Client: The target is a bacterial archease domain-containing protein: MTHDTYKYRFDESVPAQELEDTFMLAMLAVESLHGRSRVRMESRFNLDKARRTCVIDASTDVGSDLARIFTGFATKEYGERSVLIERSQPSGCACASKHRVAPAAEAGVAV

The starting nanobody is: QVQLVESGGGLVQAGGSLRLSCAASRRNDSINAMAWFRQAPGKEREFVAKIYWRYNLTTYGDSVKGRFTISRDNAEYLVYLQMDSLKPEDTAVYYCAASNSYLGTFRPGTYQYWGQGTQVTVSS

The predicted pose of the binder on its target:
């Protein structure tokens, strides 16, 4: 079974600090919902501010909430045209695309 | 009350390296970010690097990006600053700081806990 992920690419006009603050605001919101211990243990993501990319593992409730909240914050803050969002879902899910190969997409540090 | 203690400062020739350490006196679950700032004579404190403790998420000031690396110990609140390719312009007192905040952590004013500072001198 492959994982469910959200992949983000941000326009160069989005400042790296604003991107970081938006992501951390989403993280704080998720911690408020699930507790700091669970979020630390279950969240998996890579935020590359230099490349303006983000990958969030949405395979858990924590990861799914993080991705949904971050998406909402980012699109409201920067506008939908400033971010490209791509979701990969597990094979065999009714939501999954047959055109995707969904390997583990991991490029960074998990705590 | 958290106390921060820096170590590892000293005199080094340009092109050299130093590693600074910062130790917290006690665990504090409220700390979300730890950072290094520096202050050269006659200048304001300058952001150098920061790390969000729980997520190992790091950010660097433009003047040190690619040369400095911030990292943390997996144990308590212990933070390192590896400084490579040092330049005379890096000469300053380096301060370790810690914050309970997630946001605005580029600014010194968001940091509640500060060390006494350690001198780094880079000779030409």

Where do they meet?

Consultant: Mostly on target helices, where hydrophobic M24, M27 and L28 lie between acidic E20, D21 and E31, with R36, R40 and strand residue F45 nearby. The binder mainly uses CDR2 (K50, Y52, R54, Y55, T59) and CDR3 (Y102, L103, F106). Numbering is sequential along each chain, not an antibody scheme. All structures and binding effects here are computed predictions, not measurements.

Client: What about Y52->M, Y55->I and F106->I in the binder?

Consultant: This candidate is predicted to bind far worse, with no reliable pose. Three rings go at once, including Y52 against target E20 and M24, and Y55 against target M27, E31, V39 and F45. Their effects can't be separated.

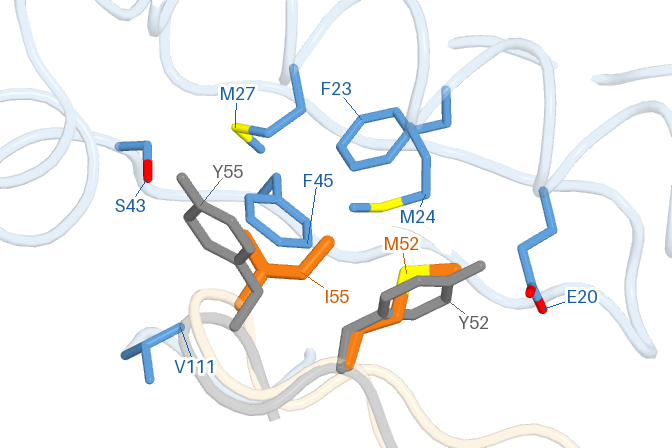
Y55->I and Y52->M overlaid on the parent pose near target E20, M24 and F45, with old side chains gray, new ones orange and target residues blue. These views use one predicted model apiece and draw its polar contacts as dashes; only those that persist from model to model count as bonds in the text.

Client: And Y55->H with L57->F, in CDR2?

Consultant: They are expected to hurt badly, and the binder's placement becomes uncertain. Histidine may not reproduce Y55's packing and hydrogen bond to target E31, while phenylalanine adds bulk where L57 grazes target M24 and L47.

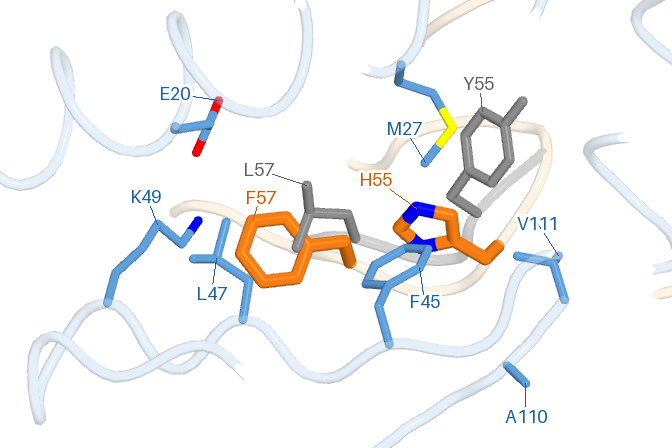
Y55->H and L57->F overlaid on the parent pose near target M27, F45 and L47.

Client: Y55->W, T58->D and T59->V?

Consultant: The predicted effect is strongly negative, leaving no dependable structure. Valine cannot make T59's hydrogen bond to target E20, and tryptophan may be too large for Y55's place.

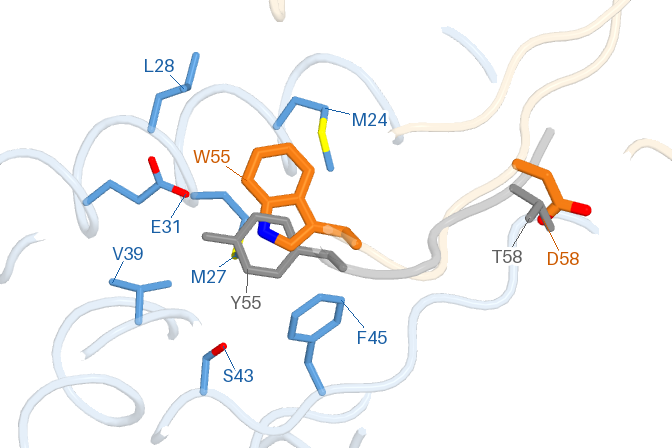
Y55->W and T58->D, with target M27, E31 and F45.

Client: How about Y52->R with L103->H?

Consultant: That comes out far behind in the prediction, without settling into a pose. Both parent residues lie against target M24, so I infer that polar replacements suit this greasy spot poorly.

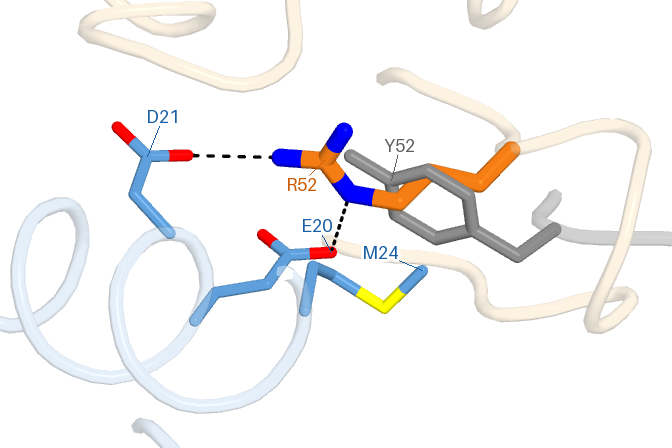
Y52->R beside target E20, D21 and M24.

Client: L103->E alone?

Consultant: It is predicted to bind much more weakly. Leucine rests on target D21, M24 and L25, so glutamate may lose packing and repel D21, though there is no trustworthy pose to check.

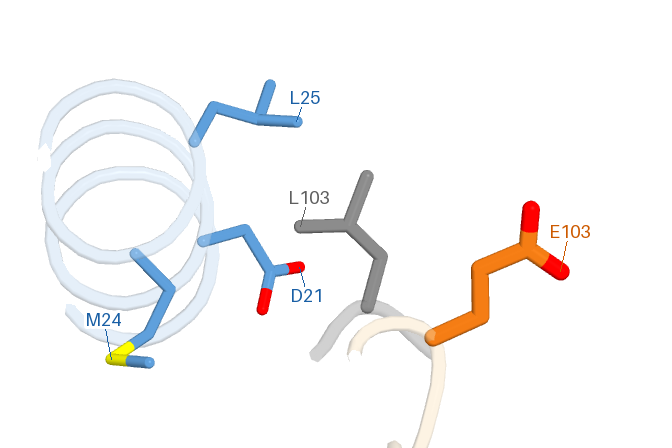
L103->E beside target D21, M24 and L25.

Client: Y55->A with F106->L?

Consultant: This pair is predicted to bind far worse, with no clear placement. Alanine removes Y55's broadly packed ring and its hydroxyl, a plausible cause, but the side chain against target Q17 and E20 changes too.

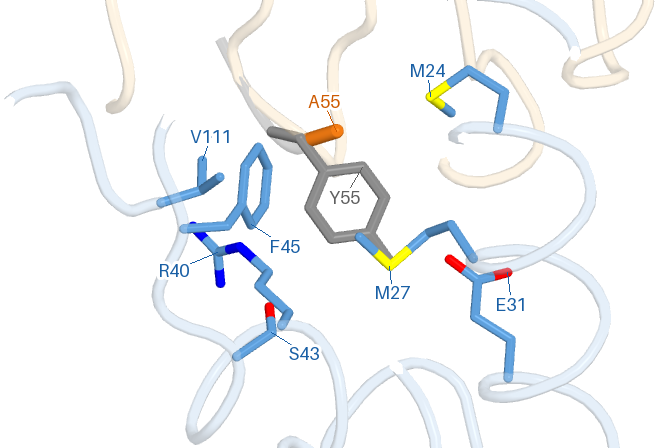
Y55->A overlaid on the parent pose near target M27, E31 and F45.

Client: What do T59->N and G104->K do?

Consultant: They are expected to hurt greatly, and no convincing complex forms. Asparagine may disturb T59's hydrogen bond to target E20, and lysine may not fit where glycine skims target D21, despite the complementary charge.

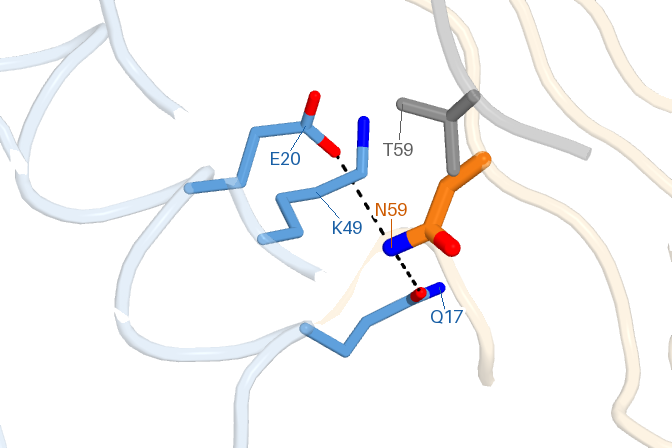
T59->N near target Q17, E20 and K49.

Client: R54->Q, L57->V and T59->S, all in CDR2?

Consultant: The predicted effect is about neutral, so the parent sequence stays. Glutamine removes a positive charge near target R36, and valine meets target F45. Serine keeps a hydroxyl, hydrogen bonding to target E20 and K49. Sensible-looking contacts need not add up to a gain.

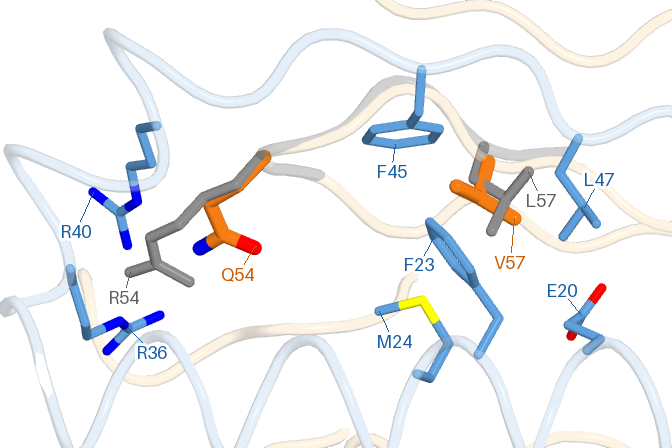
L57->V and R54->Q, with target R36, R40 and F45.

Client: F106->Y, in CDR3?

Consultant: This is predicted to bind better and becomes the parent sequence. The ring stays on target Q17 but leaves E20. Its added hydroxyl may suit these polar surroundings, although no new contact explains the gain.

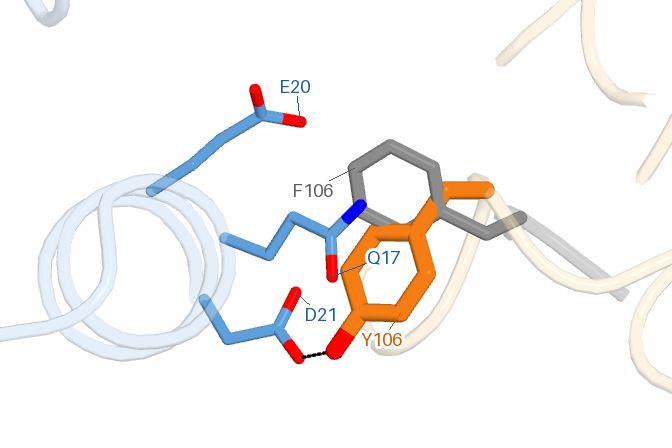
F106->Y near target Q17, E20 and D21.

Client: Y52->S on that parent?

Consultant: It comes out far behind in the prediction, with no reliable pose. Serine retains a hydroxyl, so Y52's value probably lies in the reach and packing of its ring against target E20 and M24.

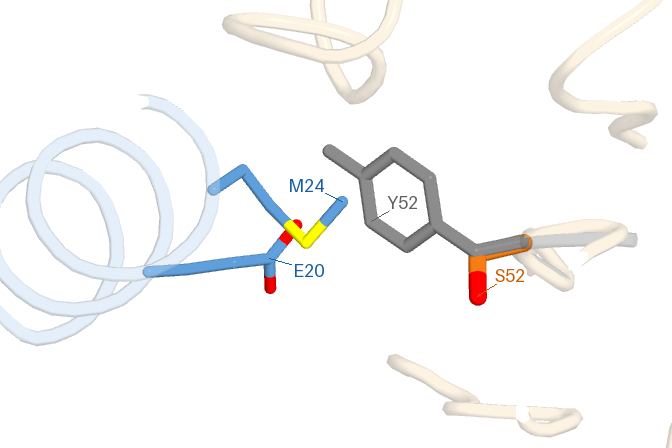
Y52->S overlaid on the parent pose beside target E20 and M24.

Client: R54->Y with T58->K?

Consultant: Together they are expected to help, and both carry forward. In this parent, R54 forms a salt bridge with target E31 but sits near positively charged target R36. Tyrosine gives up both and lies against target R40, which binder Y55 now also reaches. K58, like threonine, only brushes target K49. Trading repulsion for packing may be the reason, but neither replacement is isolated.

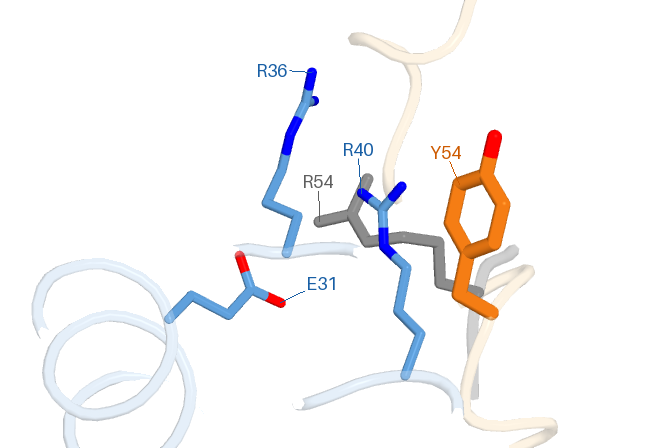
R54->Y among target E31, R36 and R40.

Client: Y52->H and Y102->N?

Consultant: That candidate is predicted to bind more weakly. H52 keeps target M24 but loses E20. N102 keeps target M24 and L28 but loses both packing and a hydrogen bond with E31. The shorter side chains apparently fall short of the flanking acids.

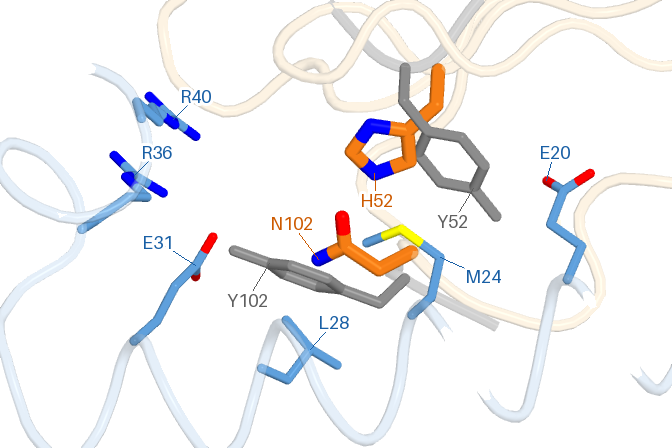
Y102->N and Y52->H, with target E20, M24, L28 and E31.

Client: What about Y52->R, Y54->H and Y102->H?

Consultant: The predicted effect is heavily negative, and the pose is unresolved. The three tyrosines cover target E20, M24, L28, E31 and R40, a surface that arginine and smaller rings presumably fit less well.

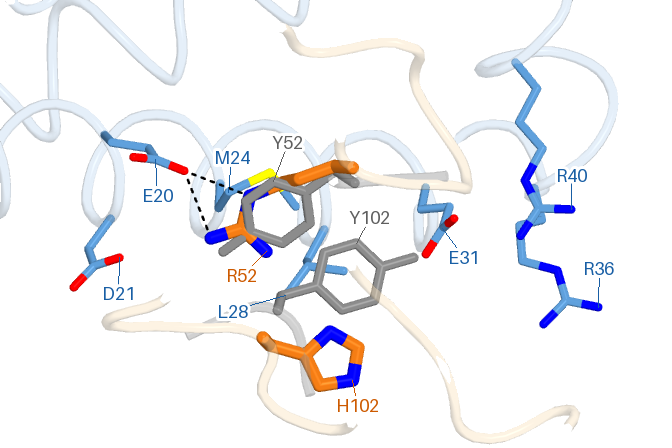
Y52->R and Y102->H, with target E20, M24, L28 and E31.

Client: Y55->Q with G104->A?

Consultant: This one is predicted to bind worse. Glutamine still touches target M27 and F45 but loses M24, V39, R40 and the E31 hydrogen bond. G104's backbone hydrogen bond to target D21, present in this parent, also disappears, as does binder Y102's bond to target E31.

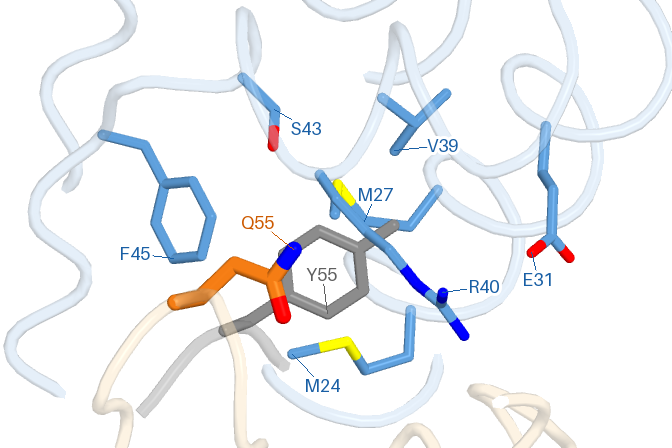
Y55->Q among target M27, E31, V39 and F45.

Client: N28->D, W53->I and L103->E, one in each CDR?

Consultant: This candidate comes out ahead in the prediction and becomes the parent sequence. Positions 28 and 53 make no lasting target contact before or after. E103 keeps target D21 and L25, loses M24 and puts like charges together at D21. These contacts don't explain the gain. Since L103->E alone is expected to hurt the starting design badly, the surrounding sequence seems to matter.

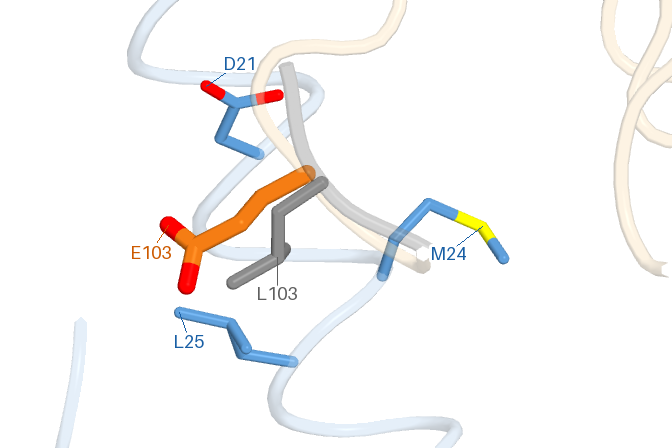
L103->E against target D21, M24 and L25.

Client: K50->H and Y52->V?

Consultant: They are expected to hurt severely. K50's salt bridge to target E20 becomes a hydrogen bond from a mostly neutral histidine, and valine touches target M24 but not E20. Both plausibly loosen the hold on that acid. Binder E103 also loses target L25.

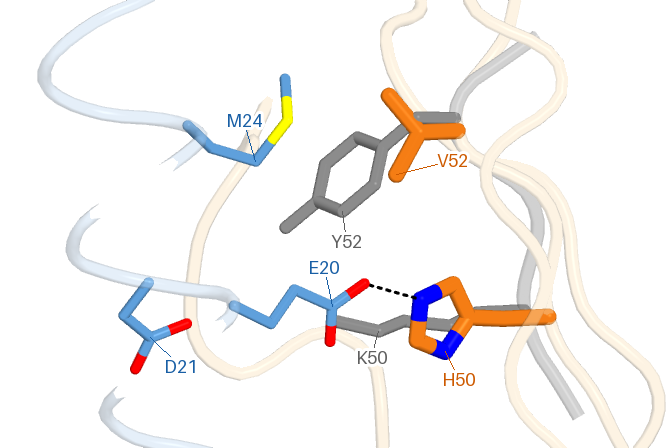
Y52->V and K50->H near target E20, D21 and M24.

Client: N56->G with Y106->L?

Consultant: The pair is predicted to bind more tightly, and both are kept. Leucine rests on target Q17 as tyrosine does. Position 56 has no steady contact either way, but neighboring L57 gains target F23 and F45, while binder G104 loses its bond to target D21. Glycine's flexibility may let CDR2 settle closer, though the credit can't be divided.

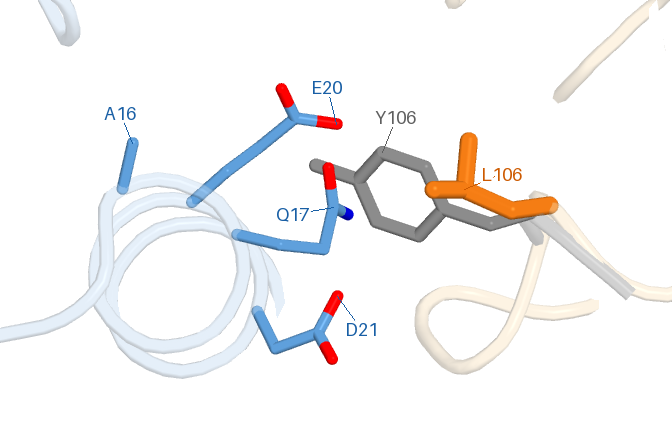
Y106->L near target Q17, E20 and D21.

Client: Which design is best overall?

Consultant: That last candidate, which is predicted to bind far better than the start, with a confidently modelled interface. It carries N28->D, W53->I, R54->Y, N56->G, T58->K, L103->E and F106->L: QVQLVESGGGLVQAGGSLRLSCAASRRDDSINAMAWFRQAPGKEREFVAKIYIYYGLKTYGDSVKGRFTISRDNAEYLVYLQMDSLKPEDTAVYYCAASNSYEGTLRPGTYQYWGQGTQVTVSS

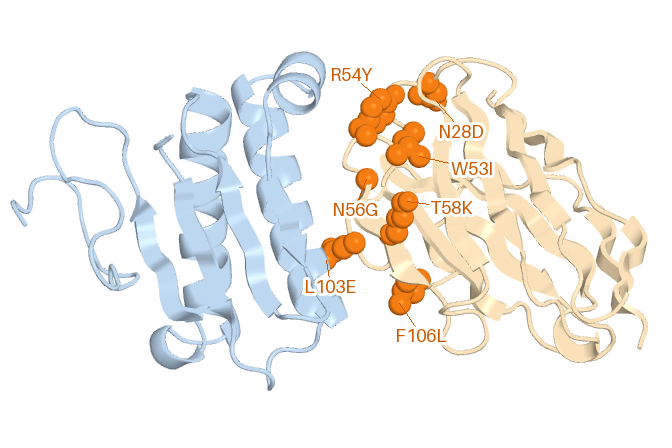
The final complex, with the target pale blue, the binder pale orange and side chains that differ from the start as orange spheres.

Client: So what does this target want from a binder?

Consultant: The predictions favor tyrosines at binder positions 52, 55 and 102, covering the hydrophobic patch around target M24 and reaching E20 or E31. The evidence is cleanest for Y52, the only one of them replaced alone. They also favor a positive K50 and a small hydroxyl at 59 facing target E20, tyrosine at 54 against target R40, and an aliphatic side chain at 57 on target F45, perhaps helped by glycine at 56. Position 106 can meet target Q17 with tyrosine or leucine.

Avoid swapping out the central tyrosines or giving up the salt bridge to target E20, and treat glutamate at binder position 103 as a risk that depends on the rest of the sequence.